Researcher: The target is the uncharacterized Saccharomyces cerevisiae protein YDL144C: MSRILVIGAGGVGVITALSLWLKKESDVSLVVRSDYDRVLKHGYTIESCDYGRLEGWRPHHIYSSVEDAASAADNQGYNYIVVTTKNIIDGPVNSRVSNIIRPVLEKNKELHGPQLTTHILLVQNGIDIEKEIWAEFPREQYRYTVLSGIQLIGSTKIGSGHISQVGQDHLSCGAFDPQDAAAIQAANDFVRMYSNEGQNFVEFDPRVRYSRWKKLLYNAAINTSTALVGLDVPRCLEFGVNKKSTEIEVFHPAMREIIAIAASEGIIIEEEFITMFTEITRKKVFKPSMCVDCEKGQLMELEVILGNPIRIAKRNGVATPTLSILYNLLVLVQAKLKERKGLLKFDEKTATLVDE

The starting nanobody, numbered sequentially along its chain, is: QLQLVESGGGLVQAGGSLRLSCTASGFTESMGWFRQGPGKEREFVAVISGSGGKTYYVDSVKGRFTISRDNAKNTLYLQMNSLKSEDTAVYYCAARGYEGWSFDYWGKGTRVTVSS

In silico complex, binder last:
Amino acid sequence: MSRILVIGAGGVGVITALSLWLKKESDVSLVVRSDYDRVLKHGYTIESCDYGRLEGWRPHHIYSSVEDAASAADNQGYNYIVVTTKNIIDGPVNSRVSNIIRPVLEKNKELHGPQLTTHILLVQNGIDIEKEIWAEFPREQYRYTVLSGIQLIGSTKIGSGHISQVGQDHLSCGAFDPQDAAAIQAANDFVRMYSNEGQNFVEFDPRVRYSRWKKLLYNAAINTSTALVGLDVPRCLEFGVNKKSTEIEVFHPAMREIIAIAASEGIIIEEEFITMFTEITRKKVFKPSMCVDCEKGQLMELEVILGNPIRIAKRNGVATPTLSILYNLLVLVQAKLKERKGLLKFDEKTATLVDE
Amino acid sequence: QLQLVESGGGLVQAGGSLRLSCTASGFTESMGWFRQGPGKEREFVAVISGSGGKTYYVDSVKGRFTISRDNAKNTLYLQMNSLKSEDTAVYYCAARGYEGWSFDYWGKGTRVTVSS
């Protein structure tokens, strides 16, 4: 029976833990930060379009921190570390994925040495998100694989210990290194452990890089634009000049630039996906995740969604006029959010930033 | 180790045509062309899938350049028509191996000069 640690108890993380728990093939642990005491006493209230209504639900184990999960007396080592947190590269250093997972990776190594291969599943948006893991954990010192989880789900924490899932759970899971046989096997095993036939849709992804670049069409054009203006997708489309300017002058150009960047990395994405991604939420009155994060006063996944593709474009000589405008405006929005959180201070007397 | 050798560069008048070739010493996945003009950074031009079934071109060359490959000969081509002075550059062949990463293998380049 696989031991799985899910890190992040937002809408995505809780539903991930629930799906694994319902399959009854895994020992499921969840890191629950601010909601720990509430969930310990009362469990979760979950309203799920896939799994129904649950009251008082808990996975097999809950912890208030990753450190507590790693140091627990009954910890026998985790086979999987599933990371569902937002990846805020320009945020606090302790929020870096490598720092978040380090206590568990070190404990697994202490308990089992080379006999346990740790499978790190990144269920996060963006591209180049795996590179921090490879840089921080040399393969001669650590036994691990890095897996990609692309999850399309409408799941939100609506209150302490309360989860609402209105969008069907769809997970694509694969290996970042398509020639790593252990990673491929671990991804297939996770698909099997996650699958609840008739209740969710989960599949093995043989082309992780293609899939992440393809999803980036939506994230880099629509998540970013909606976050900048604070509007849902239908309003962005209907409020445009002649009901057309948003898609013609903003969404489509941004998506074409992503296709060009992916192509400069040897990954060809079909142009019909521009229309497909423009249309899939045209009639759905909701705000994409980056817009929601911004409205909640939370930092955005700006670097993995826009910063990383722009850096690749600069290296490869690909023009990104639309993405660059979106990025530079969102850098200002991110700075405003950081200022409100006390992560950035501006001295109004001198009109300059204050280094803390 | 995979080696890429370009050929077919030369001097041509504006409006003319050239065909570049690149021979690979082994198997490749996606292959592409990059170019570096005088005093400029290297820039992406076009890419073709491993099977040859899919292509992509930057806007500045669409309709004028055609990328193709002959997998039996391990050879990549770039047919360049209606050449402009802006197309003057060293053209580099690039290939992606089966590692699933970006273009890791590069040729030494072939010079194309478009005179008016």
């Amino acid at each position: 029976m696989s031991r799985i640690l899910v890190i992040g108890a937002g809408g995505v993380g809780v539903i991930t833990a629930l799906s694994l728990w319902l399959k009854k093939e895994s020992d499921v642990s969840l890191v629950v930060r601010s909601d720990y005491d509430r969930v310990l006493k009362h469990g979760y209230t979950i309203e799920s379009c896939d799994y129904g209504r649950l009251e008082g639900w808990r996975p097999h184990h809950i912890y208030s921190s990753v450190e507590d999960a790693a140091s627990a007396a009954d910890n026998q080592g985790y086979n999987y570390i599933v990371v569902t947190t937002k990846n805020i590269i320009d945020g606090p250093v302790n929020s870096r994925v490598s720092n978040i997972i380090r206590p568990v990776l070190e404990k697994n190594k202490e308990l089992h040495g080379p006999q346990l291969t740790t499978h790190i599943l990144l269920v996060q948006n963006g591209i180049d998100i795996e590179k921090e893991i490879w840089a921080e954990f040399p393969r001669e010192q650590y036994r691990y694989t890095v897996l990609s989880g692309i999850q399309l789900i409408g799941s939100t924490k609506i209150g302490s210990g309360h989860i609402s899932q209105v969008g069907q759970d769809h997970l694509s899971c694969g290996a970042f290194d398509p020639q790593d046989a252990a990673a491929i096997q671990a991804a297939n095993d996770f698909v099997r452990m996650y699958s609840n036939e008739g209740q969710n849709f989960v599949e093995f992804d043989p082309r992780v890089r293609y899939s992440r670049w393809k999803k980036l069409l939506y994230n880099a054009a629509i998540n970013t634009s909606t976050a900048l203006v604070g509007l849902d997708v239908p309003r962005c489309l209907e409020f445009g000049v002649n009901k057309k300017s948003t898609e013609i002058e903003v969404f489509h150009p941004a998506m074409r630039e992503i296709i060009a960047i992916a192509a400069s990395e040897g990954i060809i994405i079909e142009e019909e996906f521009i229309t497909m991604f423009t249309e899939i939420t045209r009639k759905k009155v909701f705000k994409p995740s980056m817009c929601v994060d911004c409205e909640k006063g939370q930092l955005m996944e700006l670097e993995v969604i826009l910063g990383n593709p722009i850096r690749i474009a600069k290296r490869n000589g690909v023009a990104t006029p639309t993405l660059s405008i979106l990025y530079n405006l969102l850098v200002l929005v991110q700075a405003k959010l950081k200022e409100r959180k006390g992560l950035l201070k501006f001295d109004e007397k001198t009109a300059t930033l204050v280094d803390e | 180790q995979l080696q890429l050798v370009e050929s077919g560069g030369g001097l041509v008048q504006a409006g003319g045509s050239l065909r570049l070739s690149c021979t690979a010493s082994g198997f490749t996945e996606s292959m592409g062309w990059f170019r570096q003009g005088p005093g400029k950074e290297r820039e992406f031009v076009a890419v073709i899938s491993g099977s040859g079934g899919k292509t992509y071109y930057v806007d500045s060359v669409k309709g004028r350049f055609t990328i193709s490959r002959d997998n039996a000969k391990n050879t990549l081509y770039l047919q360049m028509n209606s050449l402009k002075s802006e197309d003057t550059a060293v053209y580099y062949c690039a290939a992606r191996g089966y590692e699933g990463w970006s273009f890791d293998y590069w040729g030494k380049g072939t010079r194309v000069t478009v005179s008016s």

Modeller: All structures and binding outcomes here are computed, not measured.

Researcher: The first round is G100S/W101V. The binder's Gly100 makes a backbone hydrogen bond to target Arg209, and Trp101 rests against target Trp134. What happens?

Modeller: The pair is predicted to be neutral, so the starting design remains our template, the best so far. Ser100 finds no lasting partner, but Val101 meets target Pro178 and takes over the backbone bond, which may compensate.

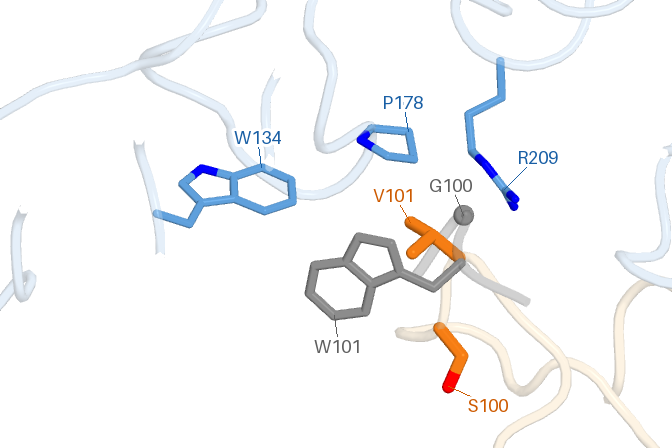
W101V and G100S near target Trp134, Pro178 and Arg209, with old side chains gray, new ones orange and target residues blue. Each close-up shows one of several predicted models, with close polar atoms joined by dashes; the text goes by what most predictions agree on, which may be fewer bonds.

Researcher: And F27S/E99S? Phe27 has no stable contact, while Glu99 grazes target Pro178 and Gln179.

Modeller: Predicted affinity increases, and this becomes the template. Ser27 is also unengaged, Ser99 settles against Gln179, and binder Trp101 gains contact with target Glu130. Removing a negative charge near target Asp177 may help, though neither mutation is tested alone.

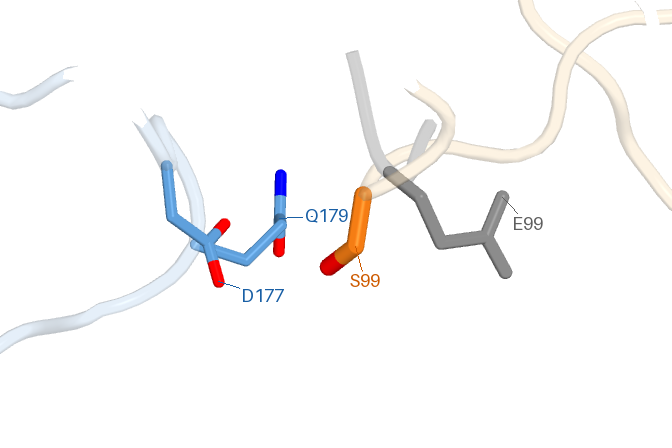
E99S beside target Asp177 and Gln179.

Researcher: What about G50D/S99Y/W101R? Gly50 has no steady partner, and Ser99 touches target Gln179. Trp101 lies among target Glu130, Lys131, Trp134, Phe176 and Arg209, hydrogen bonding to Glu130 and, through its backbone, Arg209.

Modeller: Predicted affinity holds level, so the template stays. Asp50 is unengaged, Tyr99 meets target Pro178 and Gln179, and Arg101 forms a salt bridge with target Asp177, perhaps offsetting the lost tryptophan packing.

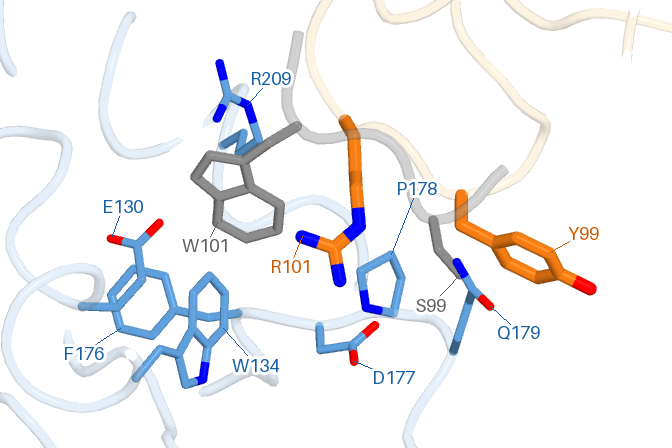
W101R and S99Y with target Glu130, Trp134, Asp177 and Gln179.

Researcher: In Y98L/S102K, Tyr98 starts against target Gln179, and Ser102 brushes target Arg209 and Glu265. How does that fare?

Modeller: It is predicted to be neutral and is dropped. Leu98 only skims Gln179, while Lys102 approaches the target's positive Lys131 and Arg315. The contacts don't explain why that apparent repulsion is tolerated.

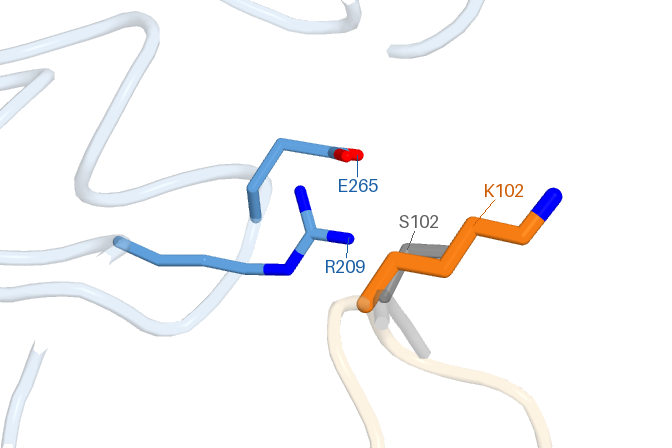
S102K near target Arg209 and Glu265.

Researcher: And G50D/S99R/W101Y? Again Gly50 is free, Ser99 touches target Gln179, and Trp101 occupies the target patch around Glu130 and Trp134.

Modeller: Predicted affinity increases slightly, and all three enter the template. Asp50 has no steady contact. Arg99 adds a salt bridge to target Asp177, while Tyr101 keeps tryptophan's hydrogen bonds with less packing. Adding a charge pair while preserving those bonds may account for the gain.

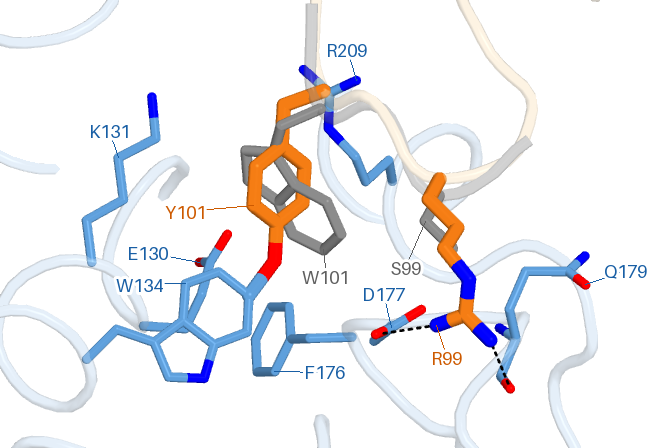
W101Y and S99R with target Glu130, Lys131, Asp177 and Arg209.

Researcher: What does Y98W/R99H/Y101R do? Tyr98 grazes target Pro178 and Gln179, Arg99 pairs with target Asp177, and Tyr101 contacts target Glu130, Lys131 and Arg209.

Modeller: Predicted affinity is about the same, and the template stands. Trp98 leans on Gln179, and His99 hydrogen bonds to Asp177. Arg101 lies against target Trp134 and Arg209, where packing may balance repulsion between the arginines.

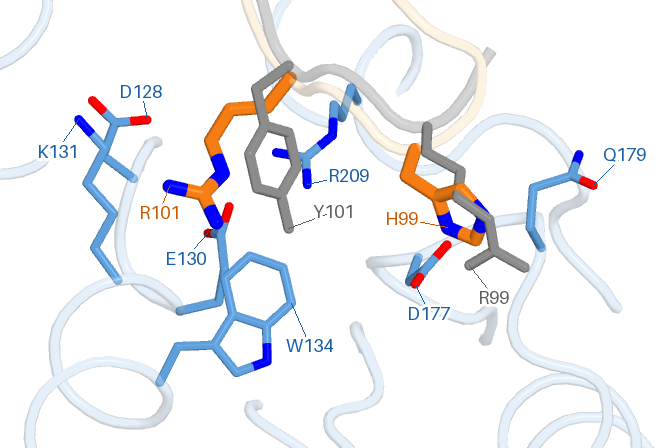
Y101R and R99H with target Glu130, Trp134, Asp177 and Arg209.

Researcher: How about S30T/R99S/Y101R? Ser30 hydrogen bonds to the backbone of target Gly266, Arg99 bridges to target Asp177, and Tyr101 bonds to target Glu130 and Arg209.

Modeller: The set is predicted to be neutral and is not kept. Thr30 preserves the bond, and Ser99 touches target Gln179. Arg101 forms salt bridges with target Asp128 and Glu130, possibly making up for the one lost at 99.

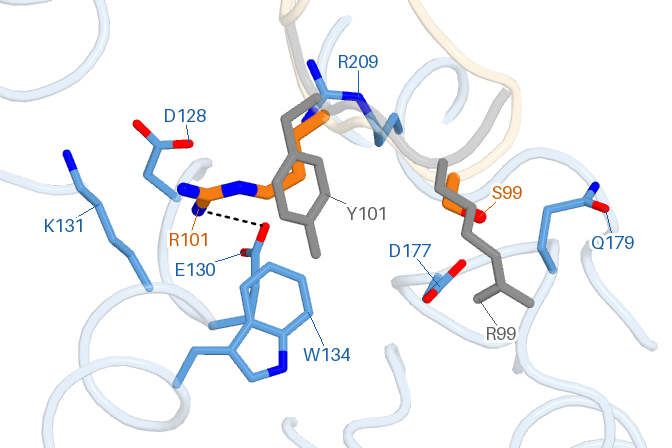
Y101R and R99S with target Asp128, Glu130, Asp177 and Gln179.

Researcher: And Y101R alone, replacing the ring that lies against target Glu130, Lys131 and Arg209?

Modeller: Predicted affinity hardly moves, so the template keeps tyrosine. Arg101 here meets target Trp134 and Arg209, near the target's positive Arg139. Its partners vary between designs, suggesting that it has no single preferred placement.

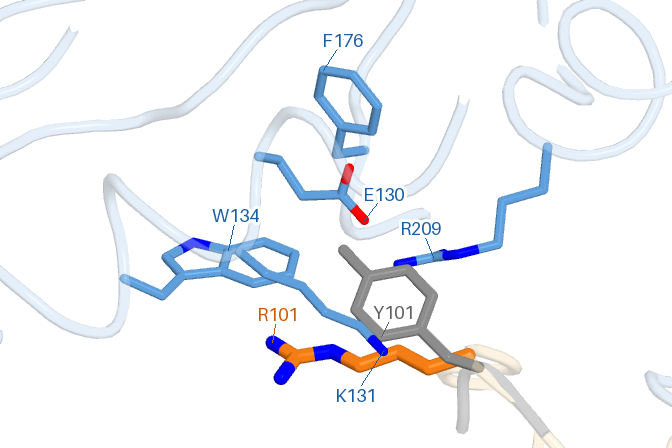
Y101R among target Glu130, Lys131, Trp134 and Arg209.

Researcher: What of K54R/R99S/Y101R? Lys54 touches target Ile268 and pairs with target Glu270. Arg99 and Tyr101 still hold target Asp177 and Glu130, respectively.

Modeller: This is predicted to be slightly beneficial and becomes the template. Arg54 keeps lysine's contacts and lies along Glu270, though near the target's positive Arg207. Ser99 hydrogen bonds to Asp177, and Arg101 pairs with target Asp128. Together they may suit these acidic residues better, but no single mutation can be credited.

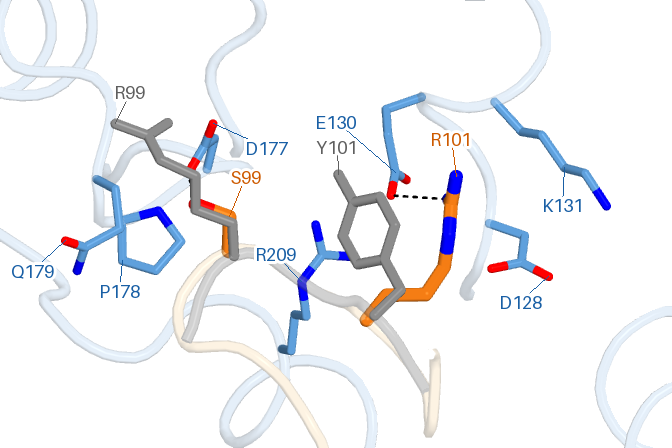
Y101R and R99S with target Asp128, Glu130, Asp177 and Arg209.

Researcher: Then E29D/R54K/Y98W? Glu29 brushes target Gly266, Arg54 engages target Ile268 and Glu270, and Tyr98 rests on target Gln179.

Modeller: The prediction is neutral, leaving the template unchanged. Asp29 has no lasting contact, while Lys54 keeps the salt bridge and Trp98 keeps Gln179, so similar chemistry probably serves equally well.

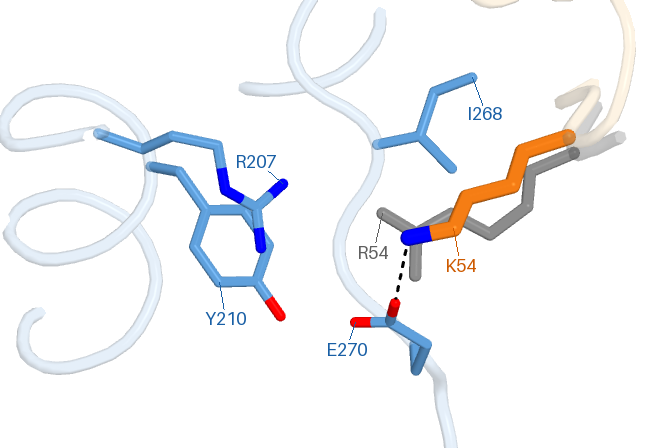
R54K with target Arg207, Tyr210, Ile268 and Glu270.

Researcher: And S49D/D50S/R54K? Ser49 skims target Ile268, Asp50 is unengaged, and Arg54 holds target Ile268 and Glu270.

Modeller: Predicted affinity is essentially unchanged, so none is adopted. Asp49 and Ser50 stay peripheral, and Lys54 retains both partners, which likely explains the tolerance.

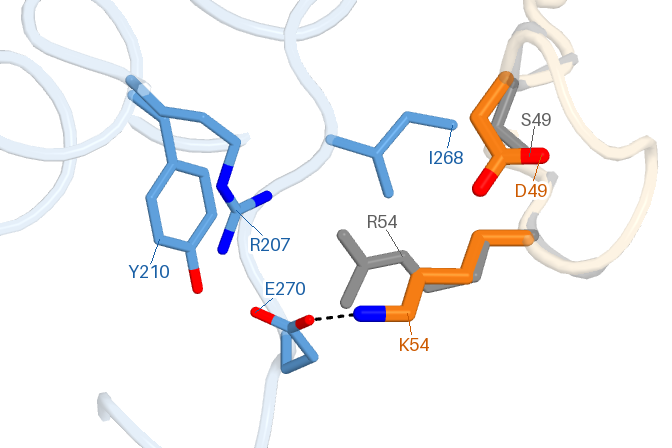
R54K and S49D near target Ile268 and Glu270.

Researcher: What does Y98W do by itself, with Tyr98 sitting against target Gln179?

Modeller: It is predicted to be neutral, and Tyr98 stays. The larger ring touches the same glutamine and apparently finds nothing extra.

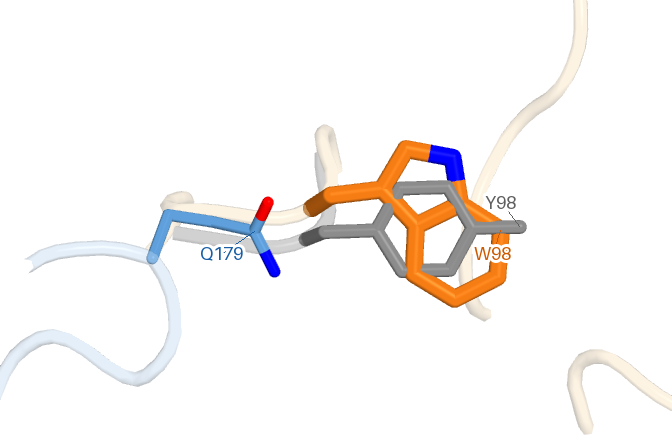
Y98W beside target Gln179.

Researcher: How about V47L/R54K? Val47 nestles against target Ala263 and Ile268, and Arg54 contacts target Ile268 and Glu270.

Modeller: Predicted affinity decreases, and the template stands. Leu47 also reaches target Gly266, while binder Ser30 loses its packing there and Ser99 loses its bond to target Asp177. Lys54 keeps the salt bridge. Since R54K is tolerated in other combinations, crowding by leucine is the likelier cause, although it is not isolated.

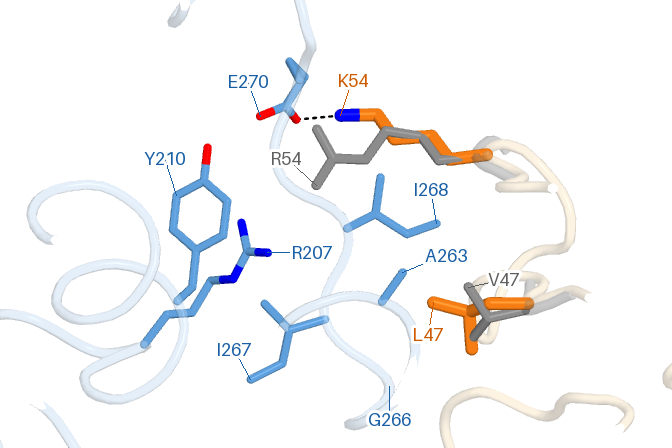
V47L and R54K with target Ala263, Gly266, Ile268 and Glu270.

Researcher: And F103N? Phe103 lies across target Ser264, Glu265 and Gly266.

Modeller: That mutation is predicted to be deleterious and is discarded. Asn103 hydrogen bonds to the Ser264 backbone, but the ring's packing disappears, as do the binder's links to target Asp177 and Asp128. A small polar side chain probably cannot replace that broad surface.

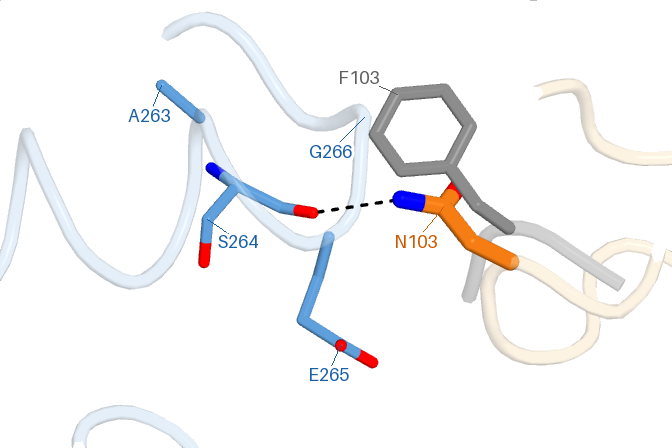
F103N with target Ala263, Ser264, Glu265 and Gly266.

Researcher: Which design is best overall?

Modeller: The template from round nine, carrying F27S/G50D/K54R/E99S/W101R. Its predicted affinity increases greatly over the start, and its modelled interface is confident: QLQLVESGGGLVQAGGSLRLSCTASGSTESMGWFRQGPGKEREFVAVISDSGGRTYYVDSVKGRFTISRDNAKNTLYLQMNSLKSEDTAVYYCAARGYSGRSFDYWGKGTRVTVSS

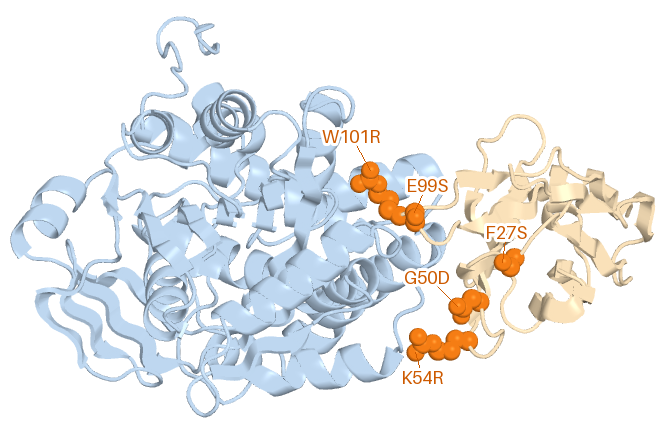
The final complex, with the target pale blue, the binder pale orange and side chains that differ from the start as orange spheres.

Researcher: What does this target want from a binder?

Modeller: The predictions favor hydrophobic coverage of the target's helix end and loop from Ile259 to Ile268, supplied by binder Phe44, Val47, Tyr56 and Phe103. Phe44 also makes a backbone bond to target Asn316, though it and Tyr56 are never varied.

Around that core, they favor a binder with a small hydroxyl side chain at 30 for target Gly266, and a positive one at 54 for target Glu270. Binder position 99 appears to suit a hydrogen bond donor facing target Asp177, while 98 and 101 accept several side chains. They argue against asparagine in place of the ring at 103 and, less certainly, against leucine at 47 or glutamate at 99.